A binder for this site on the DUF6985 domain-containing protein from Paenibacillus had to solve two chemical problems at once. The surface was rich in acidic side chains, which are costly to take out of water without a polar partner, yet it also displayed aromatic and aliphatic groups that invite nonpolar cover.

The target sequence: MTKQILDLTLDEFGYKGMINLPVWNEFTSNSDDVYEVNFGGDINSPLLSELRDTYDFIVSNQEEIKNVILQELFEEYSGFQAKYCDDEDDEFMPDLTCVNDLKPLISLARVHILDVIKDGIAYIGFEFDCSWDEEHGFGVMLFKNEVVAMGGSDSSFLSWIANDHLNESSDSN

The starting design, a 66-residue minibinder: RIVIPRSQLGRMFALVERTLKAGIEIDVVAEPDPDDPGYDFYDVEIEGKVYRFKANREVFRANLAR

Modelled complex:
């Protein structure tokens, strides 16, 4: 059985819908377990089966995806602290003891499913608001359960990030 | 004339990328934000509509070059 994409619509910017990701509820304040999802690709055709399959992958693997995002951010956190926190005024980036201490610092805003396909599945962007950069946010690019890139919110939707990763693995089909 | 907030930049970039892939010309006017170095305000015209947004200069330039 195929799962239906919640509230799927099309406008001049592309297909968009809603995605049920209750694992992120601890990292947001205002959701009924659903988040915006945006799709890349052609708007003159039905949504590609690969993008629909990626939507199903995200729902089915949301716990592991969350875990890899949080673990990668936790590992990089001290570098971000050094960049954003001078001396003693670090209430926006307090020291952490575990990955769950990230909970008050980030909030999932939306998901992007890009039109860059590898092995039948698309690259995924997770876009966050964050305490250390309210103006530009925080974003993660993934391929399945692999974190490809992490940076400002644009890292969650830049197709060239996904294409670069694909080209580095160009010996695959 | 259509103002695109940061929350919709991903969708705006998707529109630009799709337009360029289709071989449709876009007209871009850029204006630096003096209060946010490395960022520009853009007016992008596509098929008679003008979209205004702020984006990272190096990021948007790389997107246009594709």
């Amino acid at each position: 059985m195929t799962k239906q994409i919640l509230d799927l619509t099309l406008d001049e910017f592309g297909y968009k819908g809603m995605i049920n990701l209750p694992v992120w509820n601890e990292f947001t304040s205002n959701s009924d377990d659903v988040y915006e999802v945006n799709f890349g690709g052609d708007i003159n055709s039905p949504l590609l089966s690969e993008l629909r399959d990626t939507y199903d992958f995200i729902v089915s693997n949301q716990e592991e995806i969350k875990n890899v995002i949080l673990q990668e951010l936790f590992e990089e956190y001290s570098g971000f602290q050094a960049k954003y926190c001078d001396d003693e005024d670090d209430e926006f980036m307090p020291d952490l003891t575990c990955v769950n201490d990230l909970k008050p610092l980030i909030s999932l805003a939306r998901v992007h499913i890009l039109d860059v396909i590898k092995d039948g599945i698309a690259y995924i962007g997770f876009e966050f608001d964050c305490s250390w950069d309210e103006e530009h946010g925080f974003g993660v690019m993934l391929f399945k359960n692999e974190v490809v890139a992490m940076g400002g919110s644009d890292s969650s939707f830049l197709s060239w990030i996904a294409n670069d990763h694909l080209n580095e693995s160009s010996d695959s089909n | 004339r259509i103002v695109i907030p940061r929350s919709q930049l991903g969708r705006m970039f998707a529109l630009v990328e799709r337009t360029l892939k289709a071989g449709i010309e876009i007209d871009v006017v850029a204006e630096p934000d003096p209060d946010d170095p490395g960022y520009d305000f853009y007016d992008v015209e596509i098929e008679g509509k003008v979209y205004r947004f702020k984006a990272n200069r190096e990021v948007f330039r790389a997107n246009l070059a594709r």

All structures and shifts in binding described here came from computation, not experiment. Each candidate was built from the best design so far, called the reference, and compared with it. Changes always refer to binder residues.

## Candidate 1: T19→A + R61→E

T19 in the binder's first helix and R61 in its second had no steady contact with the target. Predicted binding stayed about level, and the pair was not kept. Neither replacement engaged the target, which probably explains why even a charge reversal mattered so little.

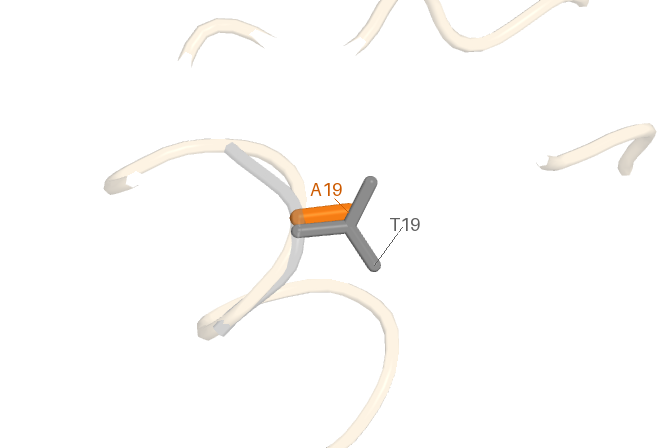
T19→A, with no target residue near enough to draw; close-ups show old side chains in gray, new ones in orange and target residues in blue. Only one of the repeated predictions is pictured each time, with dashes for its possible hydrogen bonds; the text goes by what most predictions agree on, which may be fewer bonds.

## Candidate 2: L9→M

L9, in the first helix, rested against the target's F157. The modelled interaction was essentially unchanged, so leucine stayed. Methionine met the same ring, suggesting that either flexible, nonpolar side chain could cover it.

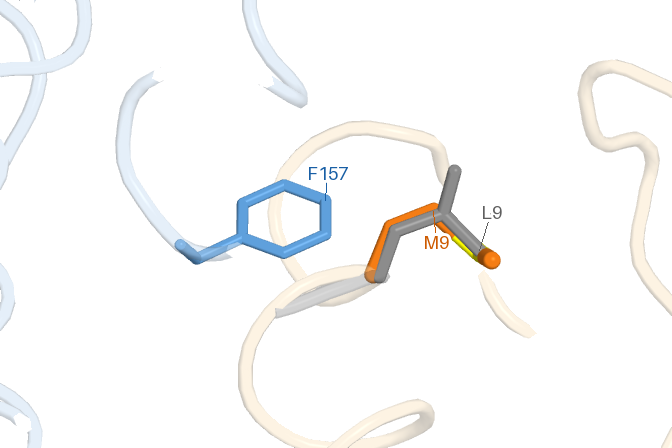
L9→M beside target F157.

## Candidate 3: Y51→L

From the fourth strand, Y51 hydrogen-bonded to target E12 and leaned on target F13. This candidate was predicted to bind worse and was dropped. Leucine could not make the hydrogen bond and only grazed F13. The binder's I4 also lost that ring, and its R6 rearranged. Losing the hydroxyl, the broad aromatic face or both could have been responsible.

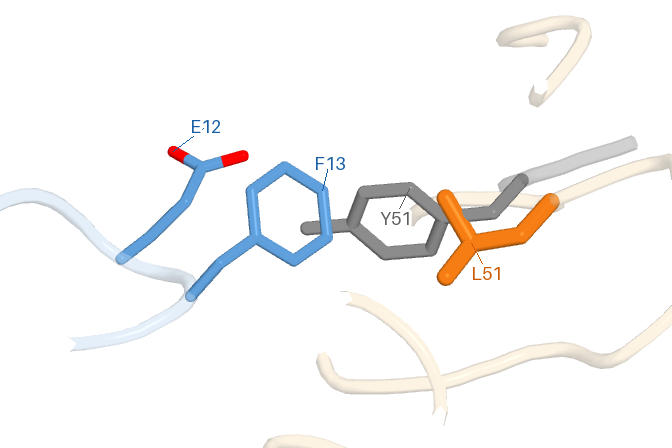
Y51→L with target E12 and F13.

## Candidate 4: D36→H

The loop residue D36 hydrogen-bonded to target H136 but lay near the like-charged E135. Histidine was computed to be unfavorable here, and aspartate remained. It sat against both target residues without forming the hydrogen bond. That bond was apparently worth more than relief from the repulsion.

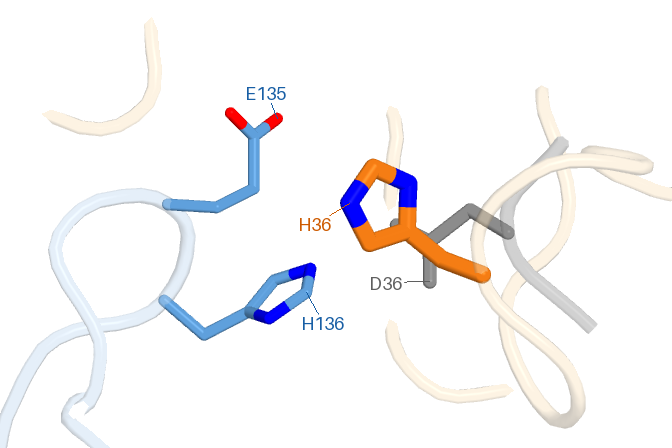
D36→H next to target E135 and H136.

## Candidate 5: R11→K

R11 reached from the first helix to form a salt bridge with target D11 and hydrogen bonds with N38 and the G14 backbone. It also lay against target F13 and K16, despite the latter's positive charge. The candidate came out far behind in the prediction and was discarded.

Lysine bonded instead to the backbone of target F13 and Y15 and still touched F13, but the links to D11, G14 and N38 were gone. The binder's S7 and R18 each lost a hydrogen bond too. Charge alone was evidently insufficient: arginine's flat guanidinium group can donate hydrogen bonds in several directions, which probably held this network together.

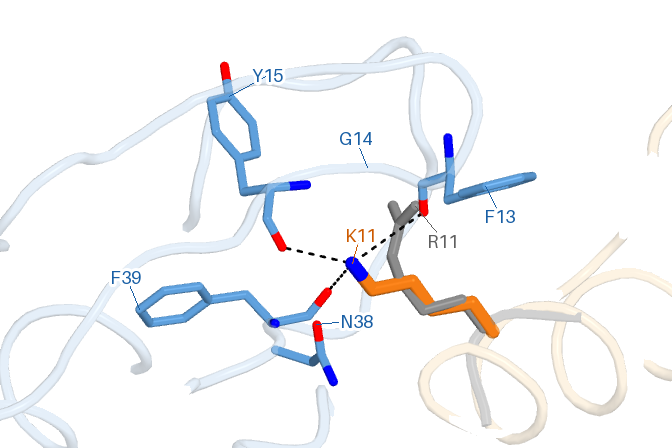
R11→K, with the old binder laid onto the new pose, near target F13, G14, Y15, N38 and F39.

## Candidate 6: E17→Q

E17, in the first helix, hydrogen-bonded to target S159. The prediction scarcely moved, and the reference stood. Glutamine made no lasting contact, so the original bond probably contributed little, as is common where water competes for polar groups.

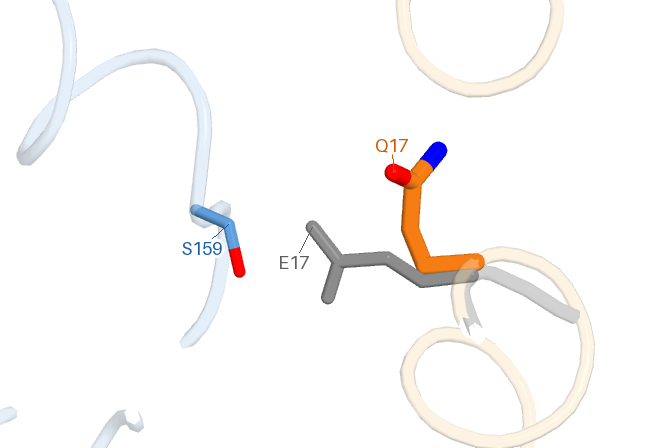
E17→Q near target S159.

## Candidate 7: S7→T + L15→V

The loop residue S7 used its backbone to hydrogen-bond with target R110, while L15 in the first helix touched target F13. Together the changes weakened the modelled interaction, and both were dropped. Threonine kept the bond and added packing against R110, and valine still reached F13, but the binder's R18 lost its bond to the F13 backbone. Valine's shorter reach and poorer fit to a helix may have hurt, though neither change was tested alone.

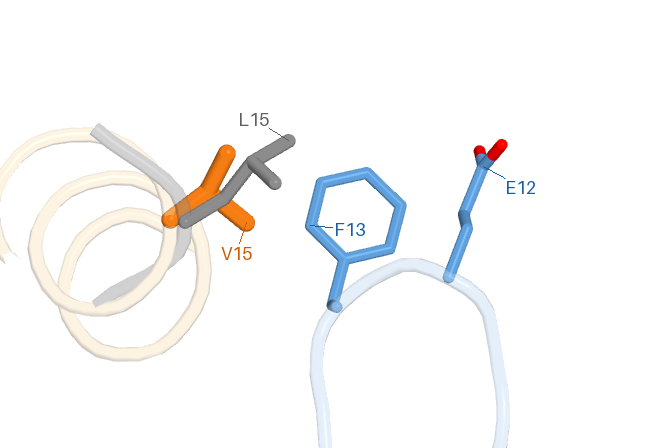
L15→V beside target E12 and F13.

## Candidate 8: V59→Y

V59, in the second helix, lay against target L158. The candidate came out roughly even in the prediction and was not adopted. Tyrosine spread across target D154, L158 and W160, but touching more residues brought no clear benefit. Perhaps shielding the acidic D154 from water offset the extra packing.

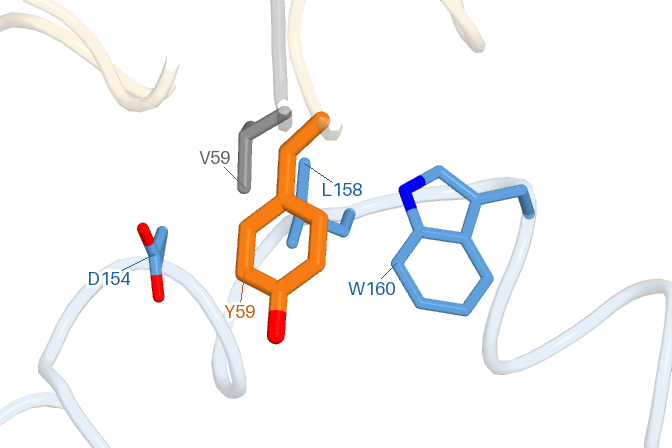
V59→Y among target D154, L158 and W160.

## Candidate 9: N63→M

N63, also in the second helix, had no steady partner on the target. With methionine there, the design was predicted to bind better and became the reference. M63 settled against target W160, and the binder's V59 and A62 now reached that ring as well. A nonpolar, helix-friendly side chain likely helped this stretch close over the large tryptophan surface.

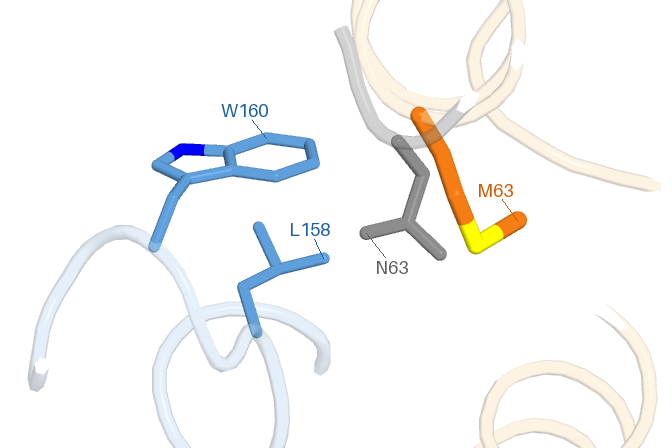
N63→M with target L158 and W160.

## Candidate 10: Y39→F

Y39, on the third strand, packed against target H136. Removing its hydroxyl was computed to be about neutral, and tyrosine was retained. Phenylalanine made the same contact, implying that the ring did the work.

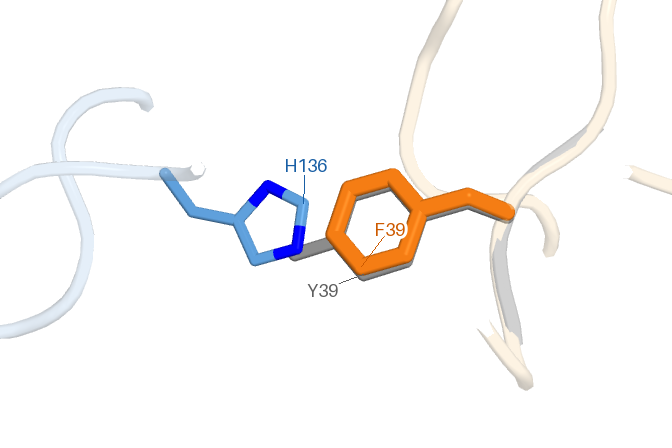
Y39→F against target H136.

## Candidate 11: M63→F

The recently introduced M63 rested on target W160. Predicted binding was much the same with phenylalanine, so methionine stayed. The ring only brushed target L158 and W160, while the binder's V59 traded W160 for D154. The contacts did not explain why this looser packing cost so little.

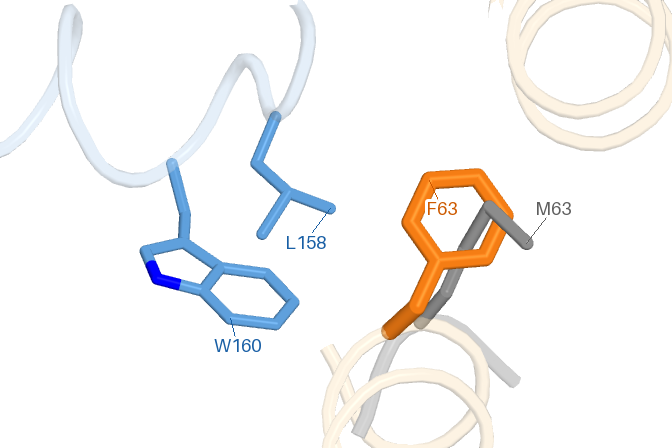
M63→F near target L158 and W160.

## Candidate 12: L15→Y

L15 in the first helix contacted target F13. The modelled interaction held about steady, leaving the reference in place. Tyrosine touched target E12 as well as F13, and the binder's M12 joined in on F13, but its R11 lost the hydrogen bond to target N38. These gains and losses may have cancelled.

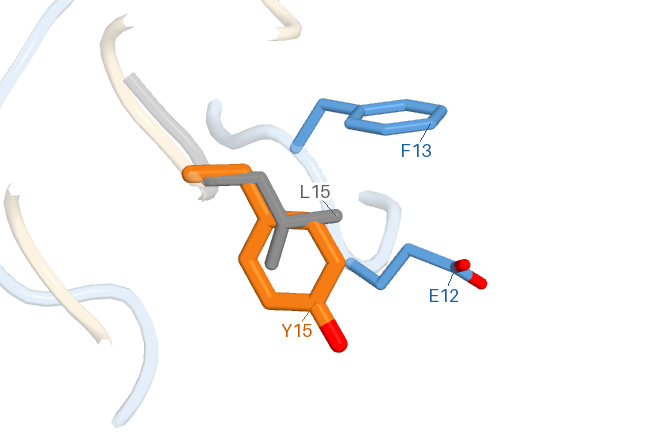
L15→Y alongside target E12 and F13.

## Candidate 13: V59→A + A62→E

In the second helix, V59 touched target L158 and W160, and A62 touched W160. This pair came out ahead in the prediction and was carried forward along with M63.

A59 kept the L158 contact and hydrogen-bonded to W160 through its backbone, while E62 lay against W160. Elsewhere, the binder's K21 gained a salt bridge with target D115. The smaller alanine may have let the backbone approach, with glutamate's methylene groups covering more of the ring, but the credit could not be divided between the changes.

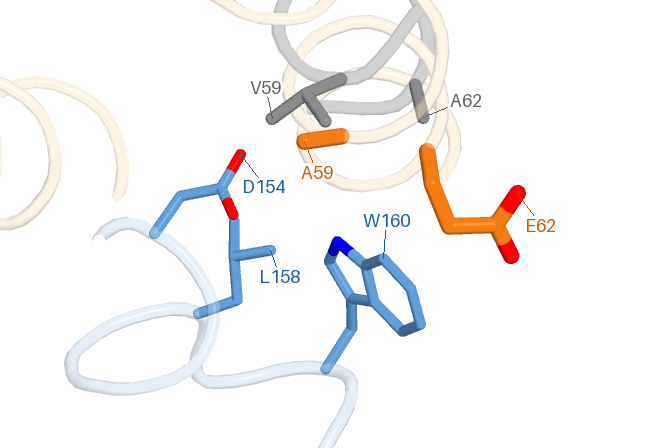
V59→A + A62→E with target D154, L158 and W160.

## Candidate 14: L20→R

L20, in the first helix, made no sustained target contact. The computation showed no clear preference, and leucine was kept. Arginine found no partner either. The binder's R18 gained a bond to the target backbone while its K21 lost the bridge to D115. Extra positive charge seemed of little use without an acid to pair with.

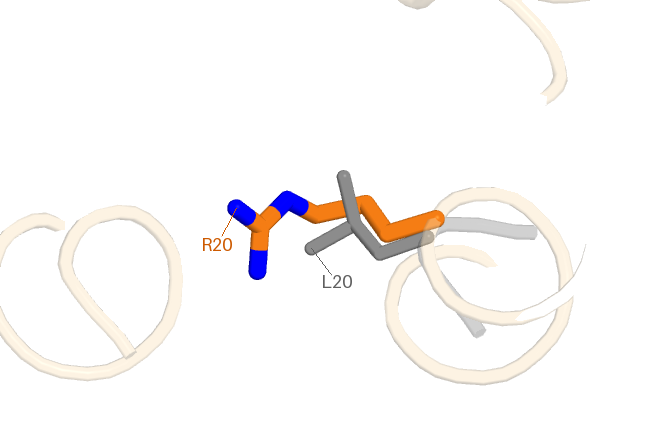
L20→R, with no target residue close enough to be drawn.

## Candidate 15: Y39→F + Y51→F

Of these two strand residues, Y39 lay on target H136, while Y51 touched target E12 and F13 and hydrogen-bonded to E12. The candidate was predicted to bind about as well as the reference, which was retained. Both rings kept their aromatic partners, though the E12 contacts disappeared. Set beside Y51→L, this suggested that position 51 depended more on its ring than on its hydroxyl.

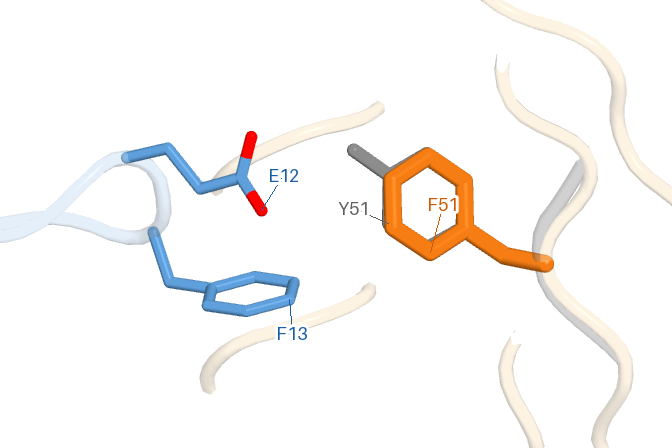
Y51→F with target E12 and F13.

## Candidate 16: L15→Y

L15 still rested on target F13 when this change was tried on the updated reference. Once again the modelled interaction was little altered, and the change was not kept. Tyrosine contacted only F13 this time. The binder's R18 exchanged a backbone partner, target G41 for F13, and its K21 lost target D115. The larger side chain appeared to be tolerated without adding anything.

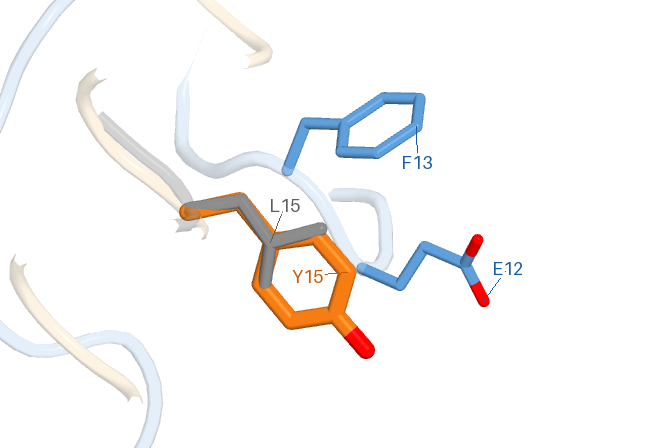
L15→Y on the updated reference, beside target E12 and F13.

## The resulting design

The best design overall was candidate 13: RIVIPRSQLGRMFALVERTLKAGIEIDVVAEPDPDDPGYDFYDVEIEGKVYRFKANREAFREMLAR

It carried V59→A + A62→E + N63→M, all in the second helix, and was predicted to bind far better than the starting design, with a confidently modelled interface. M63 no longer made a steady target contact in this structure, so its role may have become indirect.

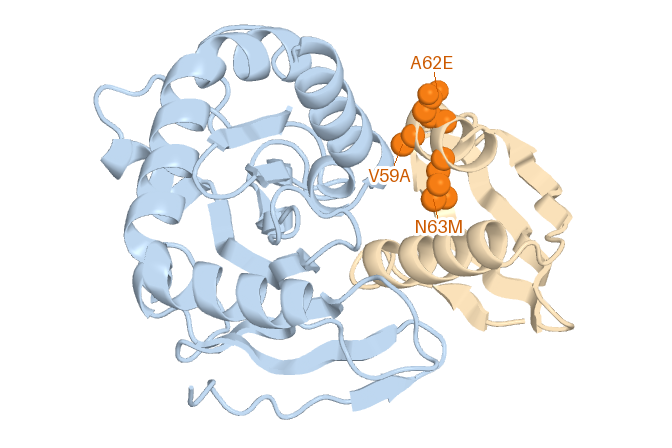
The whole final complex, with the target in pale blue, the binder in pale orange and side chains that differ from the start as orange spheres.

## What this target wanted

The predictions favored arginine at binder position 11, engaging target D11, G14 and N38, and aspartate at 36, bonded to target H136. They favored an aromatic ring at 51 against target F13, and accepted either tyrosine or phenylalanine there and at 39. Leucine or methionine served at 9, and leucine or tyrosine at 15. The binder's R6 paired with target E127 and D129, and its F13 covered target F157 and L158, though neither position was varied.

The computed gains came around target W160, from methionine at 63 and then alanine at 59 together with glutamate at 62. The changes to avoid were R11→K above all, followed by Y51→L, D36→H and the combination S7→T + L15→V. Larger rings at 15, 59 or 63, and charge changes at positions lacking a target partner, offered no predicted advantage.